# Fitting a nanobody to the helical face of an HPt domain

The site on this HPt domain-containing protein posed a problem of mixed chemistry: its helices presented aromatic and aliphatic side chains interspersed with charged ones. A binder had to cover the oily groups without stranding the charges away from water. The candidate was a nanobody (VHH), mutated by a script. All structures and binding outcomes described here are computational predictions, not experimental measurements.

Target: MQHRPTPSEPLWAAACGEHLDPEVIASLVDLGGEDEPDLIVELIDLFFEDADVRILDLENAFKAHDWDQVVRVAHTLKGASGTIGAIRLSEACKAVEMEARDGGLTSESLDRAIESHLSAQFSLVCLRAQLTGLDGGHQQRTA

Starting nanobody: DVQLVESGGGLVQPGGSLRLSCAASESILSYFLMAWYRQGPGEQRELVAVITNSGITEYADSVKGRFTISRDNAKNMVYLLMSNLRPEDTAVYYCNRPYQRPWGQGTQVTVSS

Computed backbone of the complex, before any changes:
């Protein structure tokens, strides 16, 4: 669901919602600066490159009762989600990782991690669209 | 591998309606976000609409209130219902998982005044 920013907020802030940490996103935007305005877009694209594979890997490992693989995939997702500021996803991946190690992983906990992944993807799609629209707006301004 | 095929485009008068369809080759579509993009003459490809596996949607401002994205996971289908079409909606429309490659052939929508 798209949040409409107030006049005092950056236009992209509404896309973060409850799934992306706006301070992490702001840091990534600032890191690129004027010289690398595409940095955050590149990071978002990298996140998407493996998104489907990681969801399928997690599902397949769970169905096969391959708990070592569940731990490995969840651990990787936890790290990647932290890097892009996907806080709810990071928390869900941490829970899956811990439960898989302890032998108590349920399909409900797995489904929460998958849903969190899709919610983060949704927020990142919206964020990317806002960021590239701002780039397109800059092109219009130079006309 | 998930293959996606767009269809349902055509020539339509301003104010008209079309429904675009996107057929997936595999039953795992329910695990993916799906999106419609479009590319007008001489323009970059732009996001039009996105839908989550559970049916939550978002739209580009230019199409809000006129276009509706939907999905039928049992049939492995994604749809874009376009209403009150305008000449500026003329484009090739693409269905895909967000920002994934490769892109399909797309389906041409032409709105002539």
């Amino acid at each position: 669901m798209q949040h409409r920013p107030t006049p005092s907020e950056p236009l992209w802030a509404a896309a973060c919602g409850e799934h992306l940490d706006p301070e992490v996103i702001a840091s990534l935007v600032d890191l690129g600066g004027e010289d690398e305005p595409d940095l955050i877009v590149e990071l978002i694209d990298l996140f998407f490159e493996d998104a489907d594979v990681r969801i399928l890997d997690l599902e397949n490992a769970f169905k096969a009762h391959d708990w070592d693989q569940v731990v490995r995939v969840a651990h990787t997702l936890k790290g990647a989600s932290g890097t892009i500021g996907a806080i709810r996803l990071s928390e869900a991946c941490k829970a899956v990782e811990m439960e898989a190690r302890d032998g108590g992983l349920t399909s409900e906990s797995l489904d929460r991690a998958i849903e969190s992944h899709l919610s983060a993807q949704f927020s990142l799609v919206c964020l990317r669209a806002q960021l590239t629209g701002l780039d397109g707006g800059h092109q219009q301004r130079t006309a | 591998d998930v293959q996606l095929v767009e269809s349902g485009g055509g020539l339509v008068q301003p104010g008209g309606s079309l429904r675009l369809s996107c057929a997936a080759s595999e039953s795992i579509l329910s695990y993916f976000l799906m999106a419609w993009y479009r590319q007008g003459p001489g323009e970059q490809r732009e996001l039009v609409a996105v839908i989550t596996n559970s049916g939550i949607t978002e739209y580009a401002d230019s199409v809000k209130g006129r276009f509706t994205i939907s999905r039928d996971n049992a049939k492995n289908m994604v749809y874009l219902l376009m209403s009150n079409l305008r000449p500026e909606d003329t484009a090739v429309y693409y269905c895909n998982r967000p920002y994934q490659r490769p892109w399909g052939q797309g389906t041409q929508v032409t709105v002539s005044s």

Numbering is sequential along each chain, rather than by an antibody scheme. Each variant was compared with the parent sequence, the best design up to that point.

## 1. Binder positions 32 and 33

The CDR1 mutations p.Phe32Arg and p.Leu33Val were strongly disfavored by the calculation. Binder Phe32 had rested against target Asp52, and Leu33 against target Leu118, Gln121 and Phe122. The variant could not be placed reliably. Losing the aromatic ring or shortening the leucine may have removed needed packing.

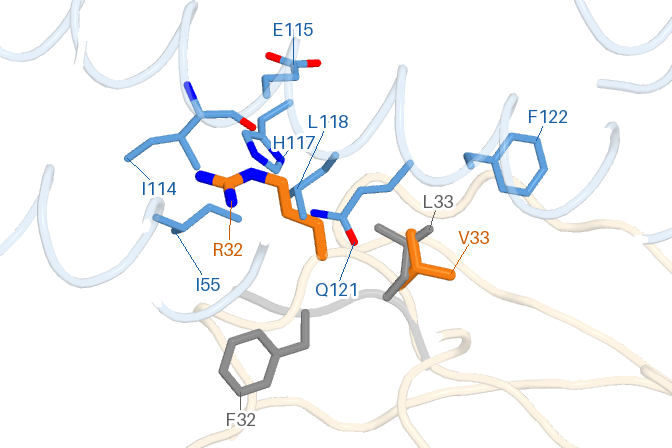
Mutations p.Phe32Arg and p.Leu33Val overlaid on the parent pose near target Leu118, Gln121 and Phe122, with old side chains gray, new ones orange and target residues blue. The close-ups each come from a single predicted structure, whose polar contacts are dashed; the text follows the consensus of the predictions, so the two can differ.

## 2. Binder positions 58 and 99

With p.Glu58Trp and p.Tyr99Asp, predicted affinity was far lower. In CDR2, Glu58 had met target Phe122 and Cys126; in CDR3, Tyr99 had met target Phe48 and Arg128. No dependable pose emerged. Tryptophan may have been too bulky, or aspartate a poor substitute for a ring beside Phe48.

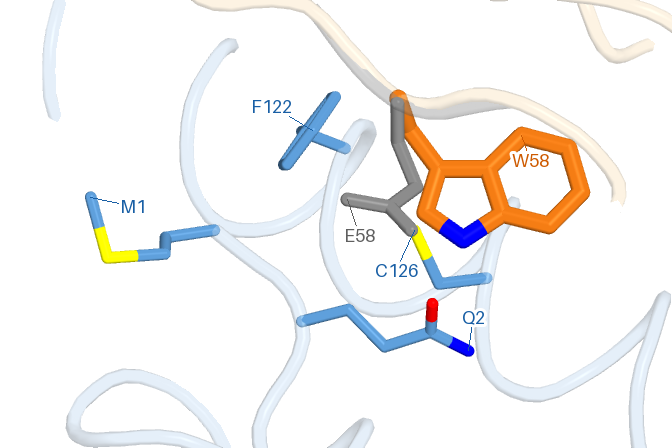
Mutation p.Glu58Trp overlaid on the parent pose near target Phe122 and Cys126.

## 3. Binder positions 31 and 56

The calculation favored p.Tyr31Lys with p.Ile56Arg, and this variant became the parent. Binder Tyr31 had hydrogen-bonded to target Glu59. In a shifted pose, Lys31 formed a salt bridge with that carboxylate, despite the like charge of target Lys63 nearby. Binder Arg56 kept the isoleucine's contact with target Phe122. The ion pair was a plausible source of the gain, though neither mutation was tested alone.

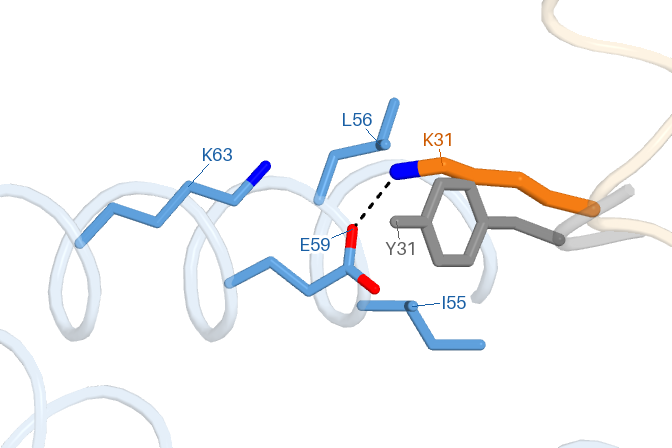
Mutation p.Tyr31Lys with target Leu56, Glu59 and Lys63.

## 4. Binder positions 57 and 99

Predicted affinity fell sharply with p.Thr57Gly and p.Tyr99Arg. Binder Thr57 had only grazed target Phe122, while Tyr99 had lain against target Phe48, Val125 and Arg128. The variant's placement was uncertain. Arginine would have exchanged ring packing for a positive charge near target Arg128, and glycine may have loosened CDR2.

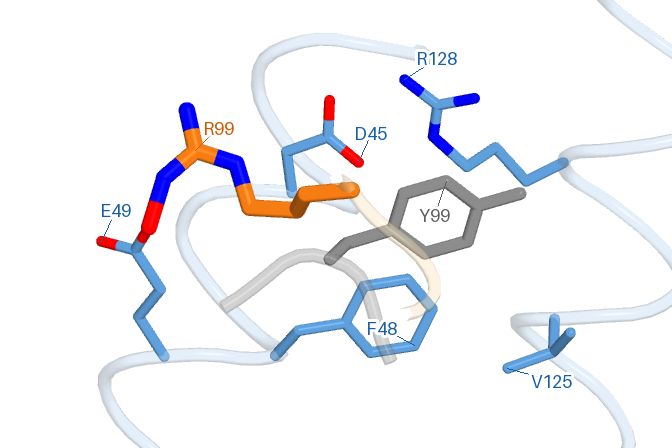
Mutation p.Tyr99Arg with target Phe48, Val125 and Arg128.

## 5. Binder positions 31 and 99

The pair p.Lys31Leu and p.Tyr99Phe was disfavored by the calculation. Leu31 gave up the salt bridge to target Glu59 and merely brushed target Leu118. Phe99 retained the tyrosine's neighbors, but the pose moved and binder Arg97 lost its packing against target Asp52. Either the missing charge or the missing hydroxyl could have contributed.

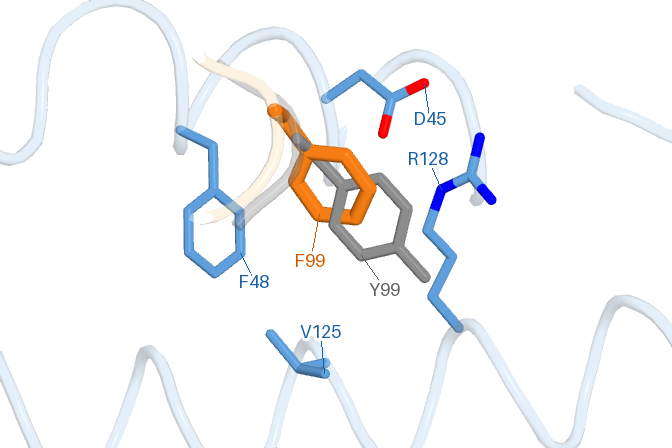
Mutation p.Tyr99Phe with target Phe48, Val125 and Arg128.

## 6. Binder positions 32 and 100

Combining p.Phe32Asn with p.Gln100Tyr gave much lower predicted affinity. In this parent, Phe32 had covered target Asp52, Ile55 and Leu56, while Gln100 had touched target Phe48 and hydrogen-bonded to Asp52. The variant had no trustworthy pose. A small amide probably covered the aliphatic pair poorly, although the tyrosine may also have interfered.

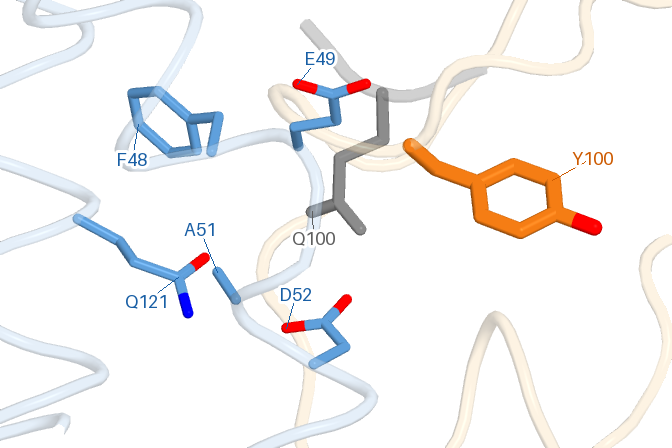
Mutation p.Gln100Tyr overlaid on the parent pose near target Phe48 and Asp52.

## 7. Binder positions 99 and 100

The calculation strongly disfavored p.Tyr99Lys with p.Gln100His, and left the binding geometry unresolved. Both original residues had contacted target Phe48. Lysine would have removed a ring and brought positive charge toward target Arg128, while histidine might not have reproduced the glutamine's hydrogen bond to target Asp52.

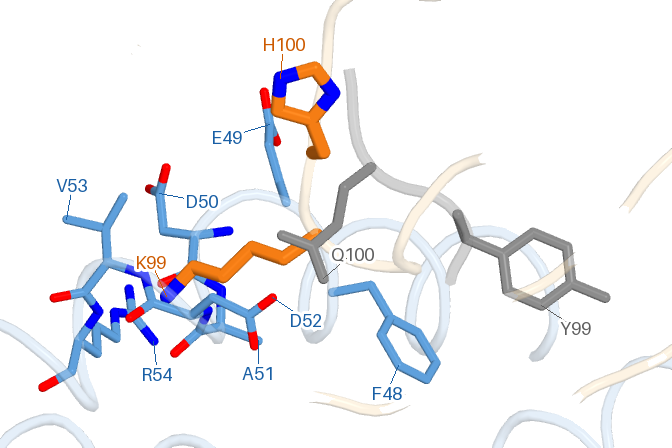
Mutations p.Tyr99Lys and p.Gln100His overlaid on the parent pose near target Phe48 and Asp52.

## 8. Binder position 33

On its own, p.Leu33Tyr lowered predicted affinity greatly. The leucine had nestled among target Leu118, Gln121 and Phe122, and the tyrosine variant could not be positioned with confidence. This isolated mutation suggested that the space did not accommodate a larger, rigid ring with a polar tip.

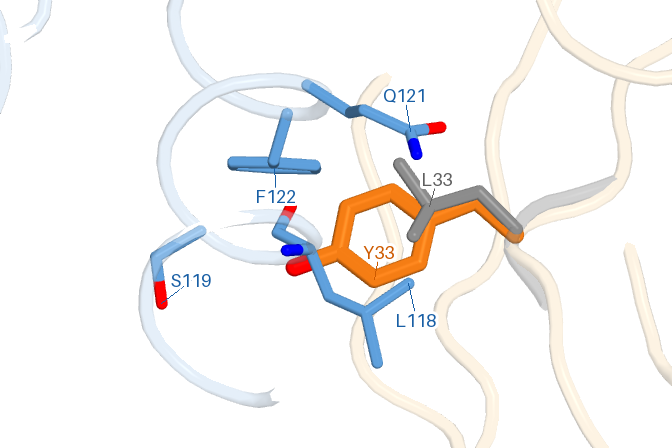
Mutation p.Leu33Tyr overlaid on the parent pose near target Leu118, Gln121 and Phe122.

## 9. Binder positions 99 and 100

Together, p.Tyr99Phe and p.Gln100Ser were heavily disfavored by the calculation. As the pose shifted, Phe99 kept target Phe48 and Val125, left Arg128, and reached Ile44, Asp45, Gln121 and Leu124. Binder Ser100 lost the hydrogen bond to target Asp52 and held no steady contact. The ring's new neighbors evidently did not compensate for the rearrangement.

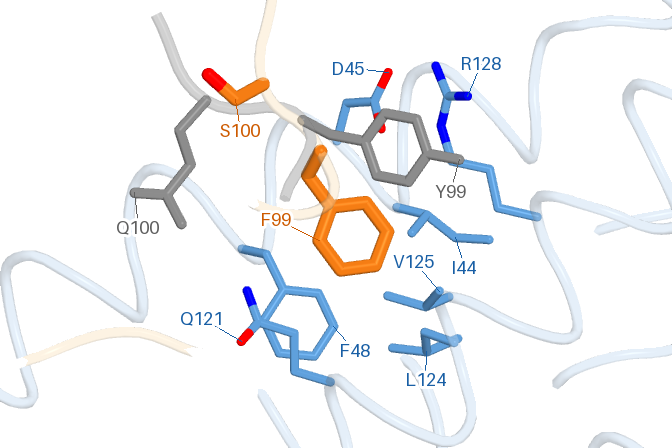
Mutations p.Tyr99Phe and p.Gln100Ser with target Ile44, Asp45, Phe48, Val125 and Arg128.

## 10. Binder position 100

Alone, p.Gln100Ser left predicted affinity essentially unchanged, and the parent was retained. The pose shifted, and serine only skimmed target Phe48, without the bond to Asp52. That hydrogen bond therefore appeared dispensable. The comparison implicated p.Tyr99Phe in the previous variant's loss, at least alongside serine, and suggested that the tyrosine hydroxyl mattered.

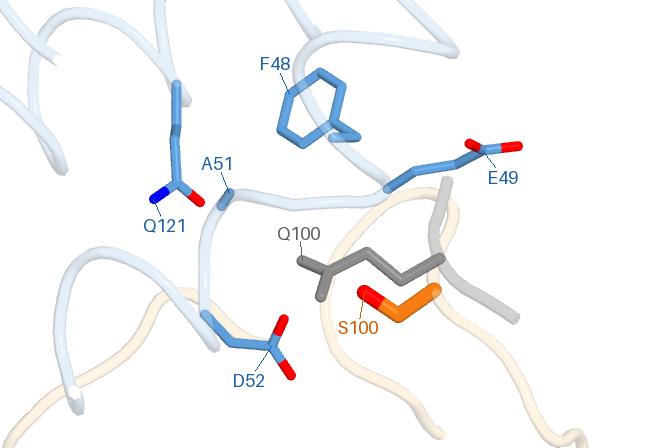
Mutation p.Gln100Ser with target Phe48 and Asp52.

## 11. Binder positions 29 and 56

Predicted affinity was higher with p.Leu29Tyr and p.Arg56Glu, and both entered the parent sequence. Neither leucine nor tyrosine at binder position 29 touched the target consistently. Binder Glu56 lay against target Phe122, as arginine and isoleucine had, suggesting that this contact required no particular charge. The contacts did not explain the gain.

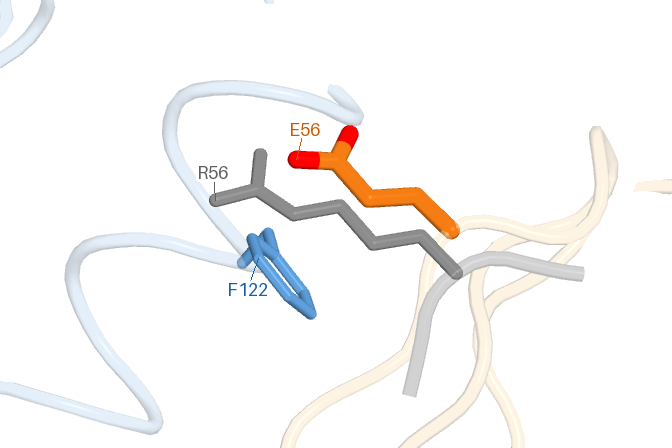
Mutation p.Arg56Glu with target Phe122.

## 12. Binder positions 32 and 33

A variant carrying p.Phe32Arg and p.Leu33Tyr was strongly disfavored by the calculation and yielded no credible pose. It replaced both the ring over target Ile55 and Leu56 and the leucine beside target Leu118 and Phe122. Since p.Leu33Tyr alone had been damaging in an earlier parent, the arginine's own effect remained unclear.

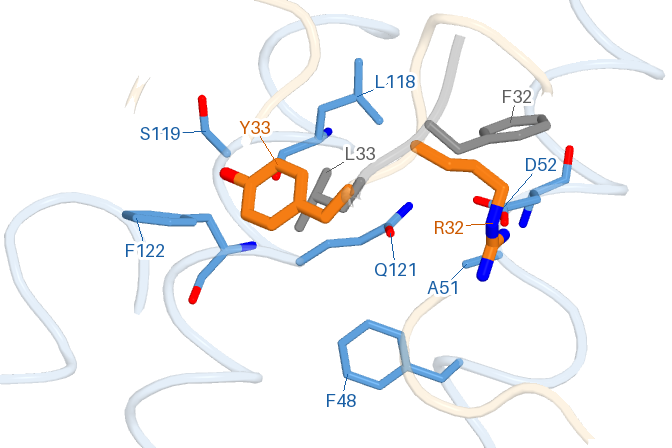
Mutations p.Phe32Arg and p.Leu33Tyr overlaid on the parent pose near target Asp52, Leu118 and Phe122.

## 13. Binder positions 31 and 32

For p.Lys31Phe with p.Phe32Tyr, predicted affinity dropped steeply, and no pose was well supported. Binder Lys31 had touched target Leu56 and paired with Glu59, a charge interaction that phenylalanine could not supply. Tyr32 would have added a hydroxyl near target Ile55 and Leu56. Either change could have been responsible.

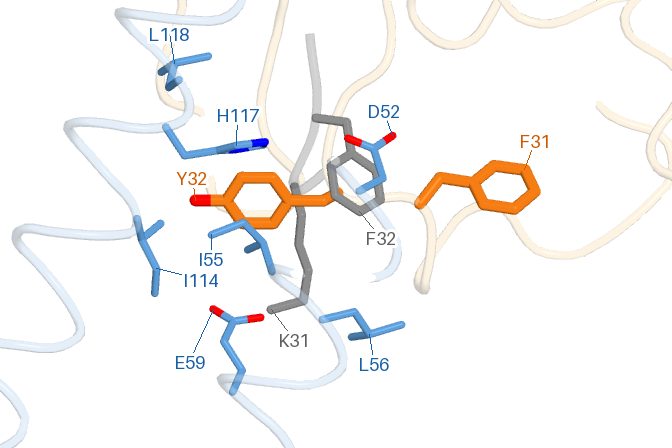
Mutations p.Lys31Phe and p.Phe32Tyr overlaid on the parent pose near target Ile55, Leu56 and Glu59.

## 14. Binder position 58

The single mutation p.Glu58Ala was favored by the calculation and carried forward. Glutamate had contacted target Phe122 and Cys126; after a shift in pose, alanine contacted only Phe122. A carboxylate is costly to dehydrate against nonpolar groups, so replacing it with a methyl may have eased that penalty or allowed a better fit.

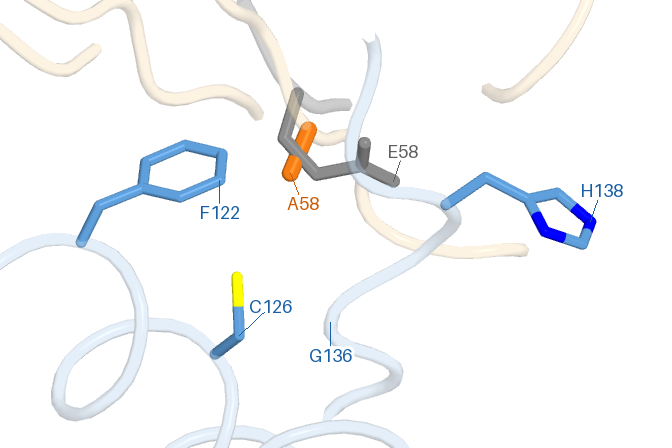
Mutation p.Glu58Ala with target Phe122 and Cys126.

## 15. Binder positions 57 and 101

Predicted affinity was lower with p.Thr57Ile and p.Arg101Asn, so neither was kept. Binder position 57 still only grazed target Phe122, and position 101 had no steady contact before or after. The pose moved, however, and binder Gln100 lost the hydrogen bond it had made to the target Phe48 backbone in this parent. The effect was probably indirect.

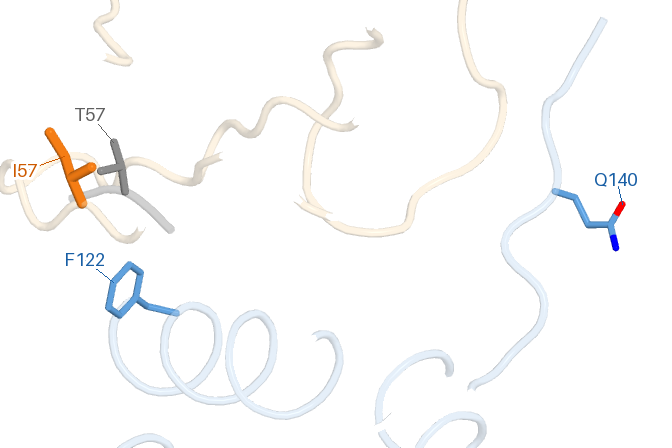
Mutation p.Thr57Ile with target Phe122 and Gln140.

## The resulting design and its site

Variant 14 was the best overall, with far higher predicted affinity than the start and a confidently modelled interface. Its net mutations were p.Leu29Tyr, p.Tyr31Lys, p.Ile56Glu and p.Glu58Ala.

Final nanobody: DVQLVESGGGLVQPGGSLRLSCAASESIYSKFLMAWYRQGPGEQRELVAVITNSGETAYADSVKGRFTISRDNAKNMVYLLMSNLRPEDTAVYYCNRPYQRPWGQGTQVTVSS

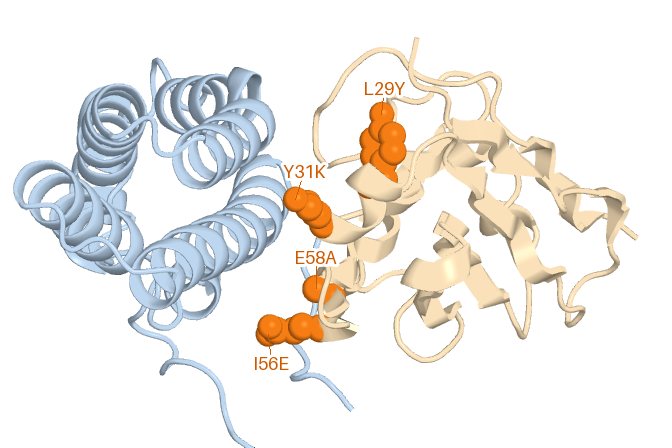
The final complex, with the target pale blue, the binder pale orange and side chains that differ from the start shown as orange spheres.

The predictions favored keeping a nonpolar core: binder Leu33 against target Leu118 and Phe122, binder Phe32 over target Ile55 and Leu56, and binder Tyr99 against target Phe48, Val125 and Arg128. Every variant altering one of these was disfavored, although only position 33 was changed alone. Binder Ile28, Val50, Thr52 and Pro98 added packing but were never varied.

Around that core, the favored design paired binder Lys31 with target Glu59 and binder Arg97 with target Asp52. Beside target Phe122, the calculation preferred small, uncharged alanine to glutamate at binder position 58, while position 56 accepted either charge. Position 100 tolerated serine as well as glutamine. On these predictions, the changes to avoid were a bulky ring at binder position 33, polar replacements for Phe32, an uncharged hydrophobe in place of Lys31, and a charge or loss of the hydroxyl at position 99.